# A nanobody against a Bradyrhizobium phage tail protein

The nanobody covered a patch of helices, strands and loops on a phage tail protein from Bradyrhizobium, a surface where aromatic and aliphatic side chains lay among acidic ones.

Target sequence: MPVGEYVSPDGRLKFLVTCPDGDWTVGFDGFPWHTHGSILAELSGQDEISAVERFLADLIGNVSVIALTRISGELTSVWVTDDPQGALRDCRKYGQDDETVEFRLWNGTRVDI

Starting nanobody: EVQLVESGGGLVKPGGSLRLSCAASGFTISDRLMAWFRQAPGKEREFVSAIKTIGSTYYADSVKGRFTISRDNAKNSLYLQMNSLRAEDTAVYYCAAAPAGSPPYDQGGFSVWGQGTLVTVSS

Folding the sequences together gives this model.
Amino acid sequence: MPVGEYVSPDGRLKFLVTCPDGDWTVGFDGFPWHTHGSILAELSGQDEISAVERFLADLIGNVSVIALTRISGELTSVWVTDDPQGALRDCRKYGQDDETVEFRLWNGTRVDI
Amino acid sequence: EVQLVESGGGLVKPGGSLRLSCAASGFTISDRLMAWFRQAPGKEREFVSAIKTIGSTYYADSVKGRFTISRDNAKNSLYLQMNSLRAEDTAVYYCAAAPAGSPPYDQGGFSVWGQGTLVTVSS
């Protein structure tokens, strides 16, 4: 059952899987980014529970790339990106002057772009 | 089925106006970051405008003051009012949705895309 709290091996990130009123919702605790089982299901062609389980498995299995945005050094956003090179380019082109983005895996491994 | 369908594109003279619409189905736009992107022939796709779940709006410098993004949650629809159109605004315009809390300009964060609607600004 995927409902729960999942803490990264280095203890720095907590991923939440919830299903309020039947709406599967996933995201990182303390940050505004989140997505929904209905979107994951449509994109993958799976039922919602299977899509959420697949997303979670890819995250905790160190397949997914996690993006971390800082403004003036303060961590303001954590999300999962399918295109870290594009995220870096877009941050540099459209982001605030003191906004940066870096990338890691669930286990804490830095992803260099 | 999760879907975005754009409409309202067409041919318009410089200085003219168009209003683009984007109808969403299979999800509620009020729970998402919604945006418009565009791609001109031979160029990379670029950010145009976004509206956050809380109603805050963002614009690329090239369209600021001429374009207005809005939404109608009751109709589950997103709009782009384009005024004072210029030849450089010629492009295919895409409606897109990203998880709430995503960076508004980050193309790779948008997981749902429409097929696009062509806007041609020509004399």

The binder's CDR1 sat by the target's His36 and Ile39, while CDR3 ran from target Trp33 across Trp79 to the helix bearing Asp90 and Tyr94. Numbering is sequential along each chain and follows no antibody scheme.

Every structure and binding effect here was predicted by computation, not measured. Each step mutated the template, meaning the best binder so far.

## Step 1: G101F and S111F

G101F enlarged a glycine that grazed target Pro32, Trp33 and Ser77, and S111F a serine that brushed target Ile39 and Leu43. When both went into the binder, predicted affinity fell sharply. No reliable pose emerged; perhaps one ring or both lacked room.

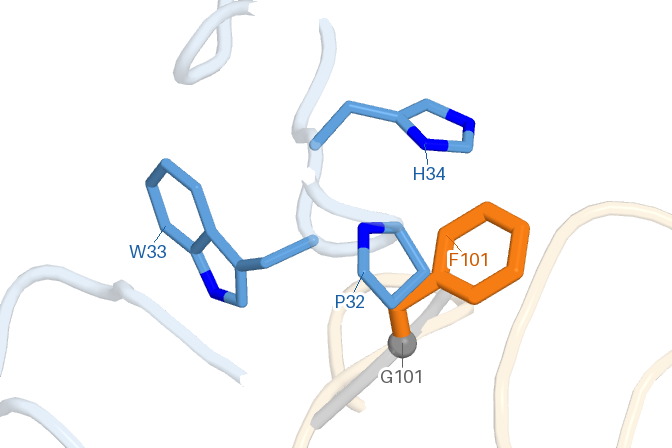
G101F overlaid on the template's pose near target Pro32, Trp33 and His34, with the old side chain gray, the new one orange and target residues blue. Only one of the repeated predictions is pictured each time, with dashes for its possible hydrogen bonds; a bond that most other predictions lack is treated as absent in the text.

## Step 2: P103A and Y105N

P103A trimmed a proline resting on target Trp79. Y105N replaced a tyrosine that lay against target Asp90, Cys91, Tyr94 and Gly95 and hydrogen-bonded to Glu99. With these introduced, we saw much looser predicted binding. The binder could not be placed with confidence, plausibly because both smaller residues gave up packing surface.

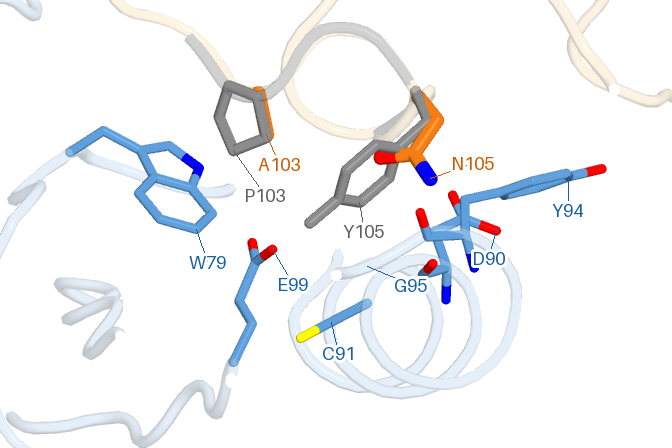
Y105N and P103A overlaid on the template's pose near target Trp79, Tyr94 and Glu99.

## Step 3: P99L and S111R

P99L changed a proline seated on target Trp33 and Thr35, and S111R the serine near target Ile39 and Leu43. Grafting them onto the template loosened its modelled grip. The pose was uncertain, but losing proline may have relaxed the loop, and arginine may have suited its hydrophobic neighbors poorly.

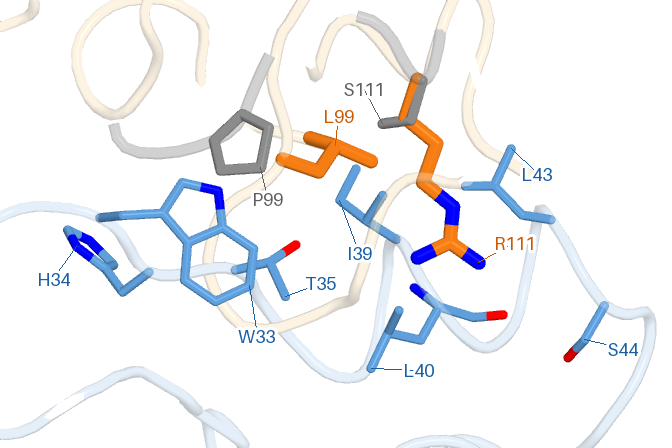
P99L and S111R overlaid on the template's pose near target Trp33, Thr35, Ile39 and Leu43.

## Step 4: G101M and D106F

G101M altered the glycine beside target Trp33, while D106F replaced an aspartate touching target Ala87, near the like charge of Asp90. The computed result was weaker binding, with no dependable pose. Any relief of repulsion may have been outweighed by methionine crowding the glycine's site.

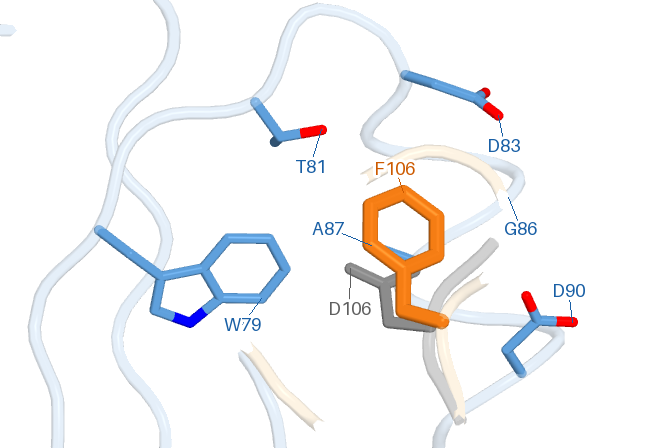
D106F with target Trp79, Ala87 and Asp90.

## Step 5: R32Y and S111L

R32Y exchanged a CDR1 arginine lying on target His36 and Ile39, and S111L the serine that scarcely reached target Ile39 and Leu43. In simulations of the complex, this variant bound far more favorably and became the template.

Binder Tyr32 leaned on target Ile39, and binder Leu111 settled against both Ile39 and Leu43. Better coverage of this hydrophobic helix face probably explained the gain, though neither mutation was tested alone.

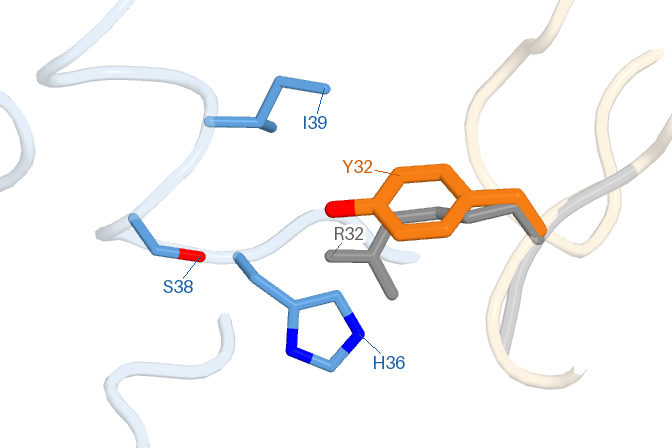
R32Y with target His36, Ser38 and Ile39.

## Step 6: Y32D and A100T

Y32D removed the ring from target Ile39, and A100T changed an alanine whose backbone hydrogen-bonded to that of target His34. When these went in, predicted affinity dropped steeply, leaving no trustworthy pose. Aspartate would cover an isoleucine poorly, and branched threonine may have disturbed the backbone pairing.

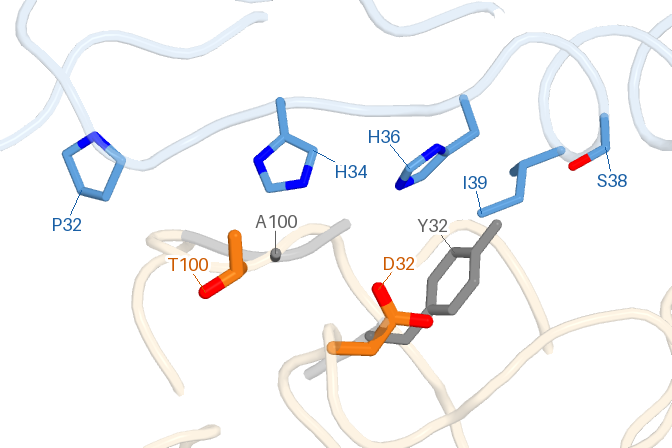
A100T and Y32D with target His34, His36 and Ile39.

## Step 7: Y105P and G108V

Y105P replaced the tyrosine spanning target Asp90, Tyr94 and Glu99, and G108V a glycine just touching target Asp90. Introducing them gave much looser modelled binding and an unresolved pose. Proline could supply neither the aromatic face nor the hydroxyl, and either mutation might have distorted CDR3.

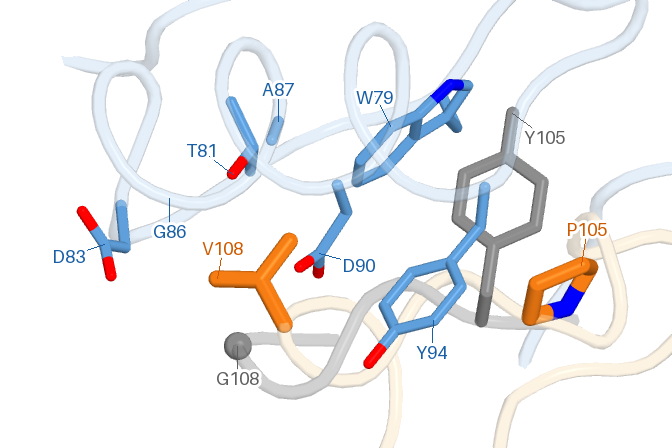
Y105P and G108V with target Trp79, Asp90 and Tyr94.

## Step 8: Y32L, P103V and Q107Y

Y32L and P103V altered the residues resting on target Ile39 and Trp79 respectively, and Q107Y a glutamine whose backbone hydrogen-bonded to target Asp90. Grafted onto the template, they greatly loosened its predicted grip. Without a credible pose, I could only suspect the lost aromatic ring or the lost rigidity of proline.

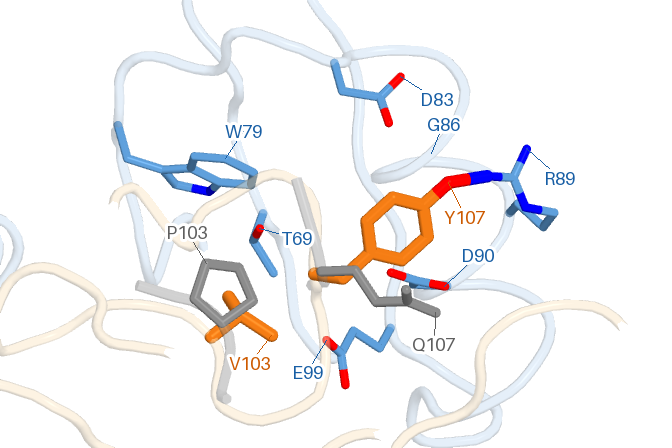
Q107Y and P103V with target Trp79, Gly86 and Asp90.

## Step 9: S102Y and G108E

S102Y replaced a serine hydrogen-bonded to target Trp33, and G108E the glycine skimming target Asp90. Computed binding was far weaker, and the binder's placement unclear. Tyrosine was probably too long to keep the serine's bond, and glutamate may have been repelled by nearby target aspartates.

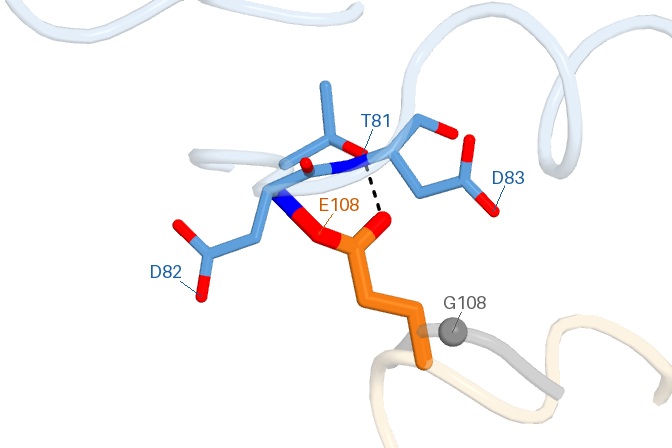
G108E with target Thr81, Asp82 and Asp83.

## Step 10: G101L and Y105H

G101L changed the glycine, whose backbone in this template hydrogen-bonded to target Ser77, and Y105H shortened the tyrosine reaching target Glu99. In simulations, the variant bound much less favorably than the template and had no convincing pose. Leucine may have crowded the loop, while histidine may have fallen short of the glutamate.

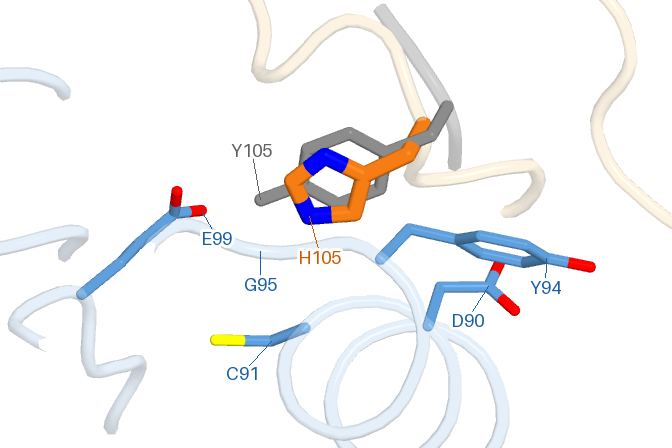
Y105H with target Asp90, Tyr94 and Glu99.

## Step 11: P104Y, D106F and F110Y

P104Y and F110Y changed residues with no lasting target contact, while D106F replaced the aspartate against target Trp79 and Ala87, near Asp90. When all three went in, predicted affinity rose, and the variant became the template.

Binder Phe106 spread over target Trp79, Asp83, Gly86, Ala87 and Asp90. Neither new tyrosine engaged steadily, and framework Phe47 lost its hold on target Tyr94. Trading repulsion for packing was a plausible benefit, but the tyrosines could have acted indirectly.

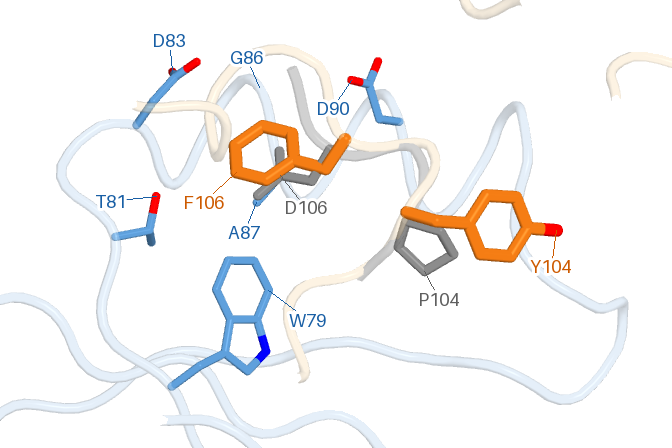
D106F and P104Y with target Trp79, Asp83, Ala87 and Asp90.

## Step 12: D31Y, Y105L and Q107Y

D31Y replaced an aspartate lying on target His36 near the like-charged Asp23, Y105L the tyrosine bonded to target Glu99, and Q107Y a glutamine grazing target Asp90. With these introduced, we saw far looser predicted binding.

The pose shifted. Binder Tyr31 stayed on target His36, Tyr107 engaged target Gly86 and Asp90, and the Glu1 backbone bonded to target Glu42. However, binder Leu105 found no stable partner, and Phe106 left target Asp83 and Gly86. The new contacts apparently could not make up for losing Tyr105.

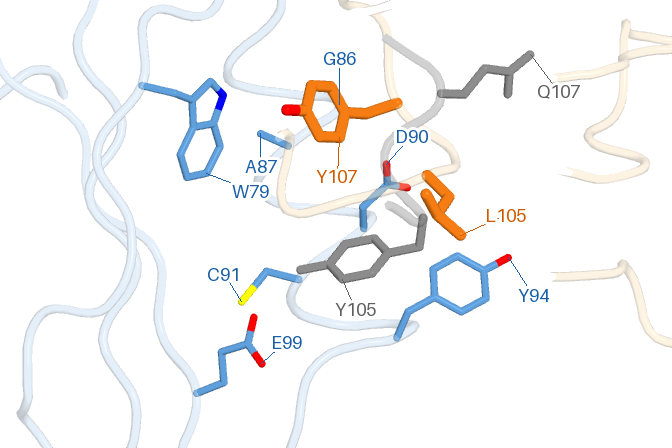
Y105L and Q107Y with target Gly86, Asp90, Tyr94 and Glu99.

## Step 13: F106D and G109Q

F106D restored aspartate where phenylalanine had covered target Trp79, Ala87 and their neighbors, and G109Q extended a glycine with no regular contact. Grafting the pair onto the template improved its modelled grip, and both were kept.

Binder Gln109 lay against target Trp79 and hydrogen-bonded to Trp33 and the Val80 backbone, while framework Phe47 returned to target Tyr94. Binder Asp106 retained target Trp79 and Ala87 but again faced Asp90. Glutamine's amide, both donor and acceptor, probably more than repaid any cost of that reversion.

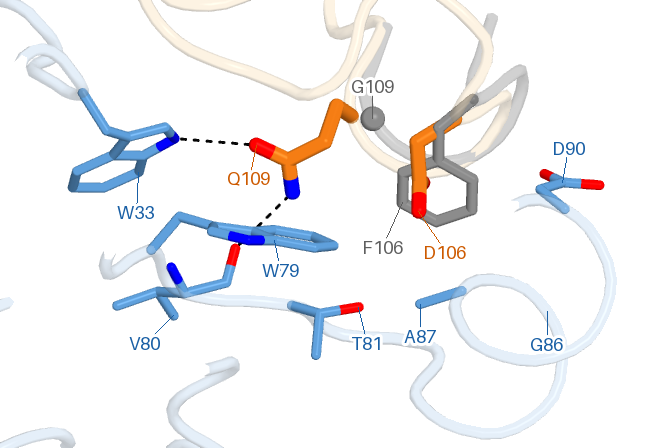
F106D and G109Q with target Trp33, Trp79, Val80 and Asp90.

## Step 14: I54D and Y104P

I54D changed a CDR2 isoleucine with no persistent target contact, and Y104P restored proline where tyrosine brushed target Tyr94. Computed binding was tighter, making this the template.

Neither new residue touched the target consistently, although binder Asp31 gained hydrogen bonds to target His34 and His36 and packed against the former. Contacts at the mutated sites did not explain the improvement.

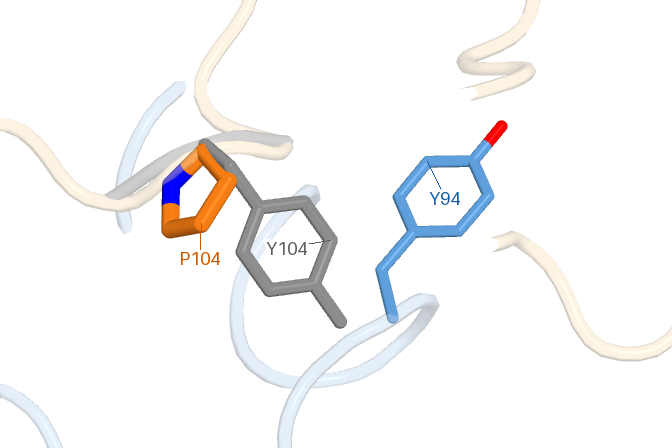
Y104P with target Tyr94.

## Step 15: Y32E and A100L

Y32E replaced the ring on target His36 and Ile39, and A100L the alanine paired with the target's His34 backbone. In simulations, this variant bound far less favorably and lacked a defined pose. As in step 6, an acid beside hydrophobic surface, extra bulk at the backbone pairing, or both were likely responsible.

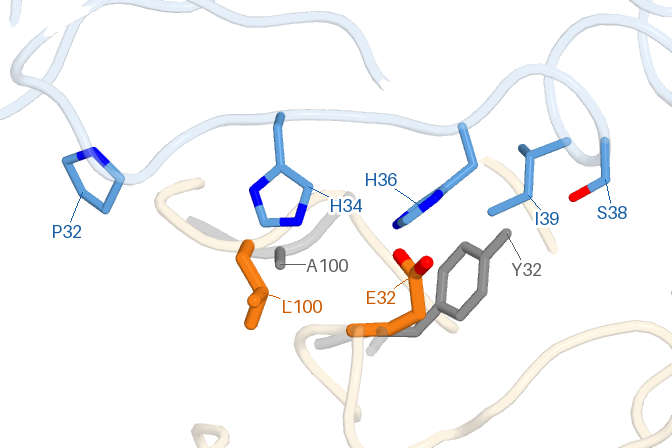
A100L and Y32E with target His34, His36 and Ile39.

## Step 16: G101Q and Q109V

G101Q enlarged the glycine near target Pro32, Trp33 and Ser77, and Q109V replaced the glutamine bridging target Trp33 and Val80. When both went in, predicted affinity fell heavily. No pose was reliable, but valine's side chain cannot hydrogen-bond, and the glycine's site may again have been overfilled.

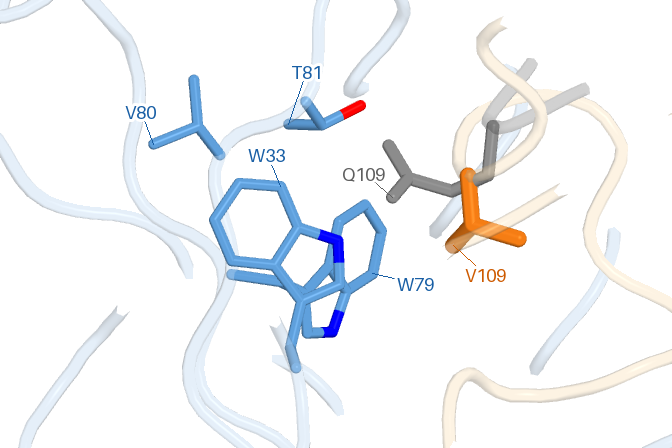
Q109V with target Trp33, Trp79 and Val80.

## Step 17: G101S and S102F

G101S gave the glycine beside target Pro32 a small side chain, and S102F removed the hydroxyl bonded to target Trp33. Introducing them produced much looser modelled binding and no clear pose. The lost bond or crowding at either position could have been the cause.

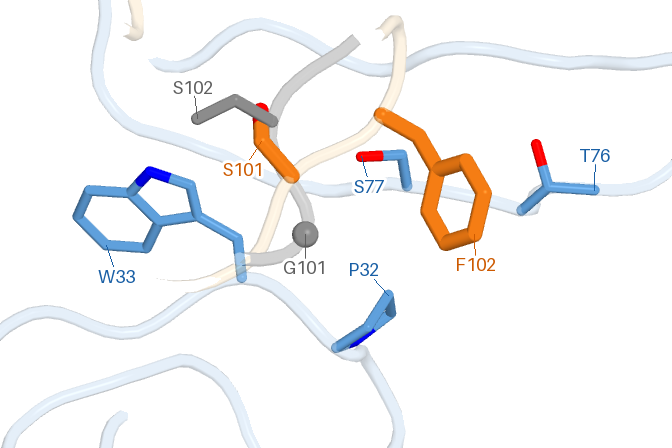
S102F and G101S with target Pro32, Trp33 and Ser77.

## The design with R32Y, I54D, G109Q, F110Y and S111L

The template from step 14 was the best overall, with predicted binding far better than the start's and a confidently modelled interface.

Final sequence: EVQLVESGGGLVKPGGSLRLSCAASGFTISDYLMAWFRQAPGKEREFVSAIKTDGSTYYADSVKGRFTISRDNAKNSLYLQMNSLRAEDTAVYYCAAAPAGSPPYDQGQYLVWGQGTLVTVSS

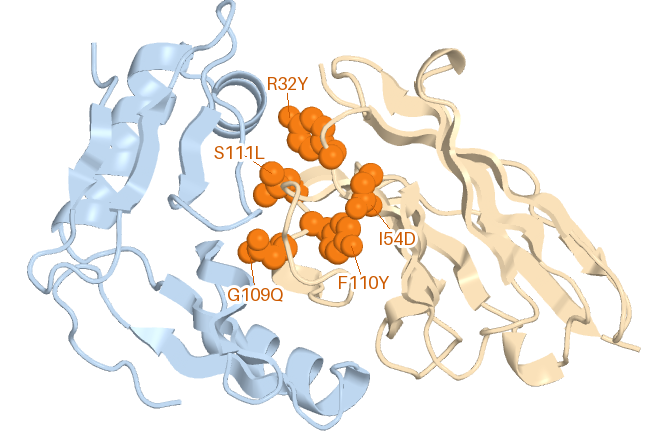
The whole final complex, with the target pale blue, the binder pale orange and side chains differing from the start as orange spheres.

The predictions favored covering the target's Ile39 and Leu43 helix with an aromatic residue at binder position 32 and an aliphatic one at 111. Around target Trp33 and His34 they favored hydrogen bonding, supplied by binder Asp31, Ser102, Gln109 and the Ala100 backbone. Binder Pro99 and Pro103 provided rigid packing against the target's tryptophans. Binder Tyr105 laid its ring against target Tyr94 and bonded to Glu99, with binder Phe47 and Tyr58 also holding that target tyrosine. Position 106 accommodated either aspartate or phenylalanine.

The predictions argued against acids at binder position 32, added bulk at 100 to 102, and replacing Pro99, Pro103 or Tyr105. Those mutations always came with others, so the case was strongest where different substitutions repeatedly fared worse: for keeping Gly101 and Tyr105.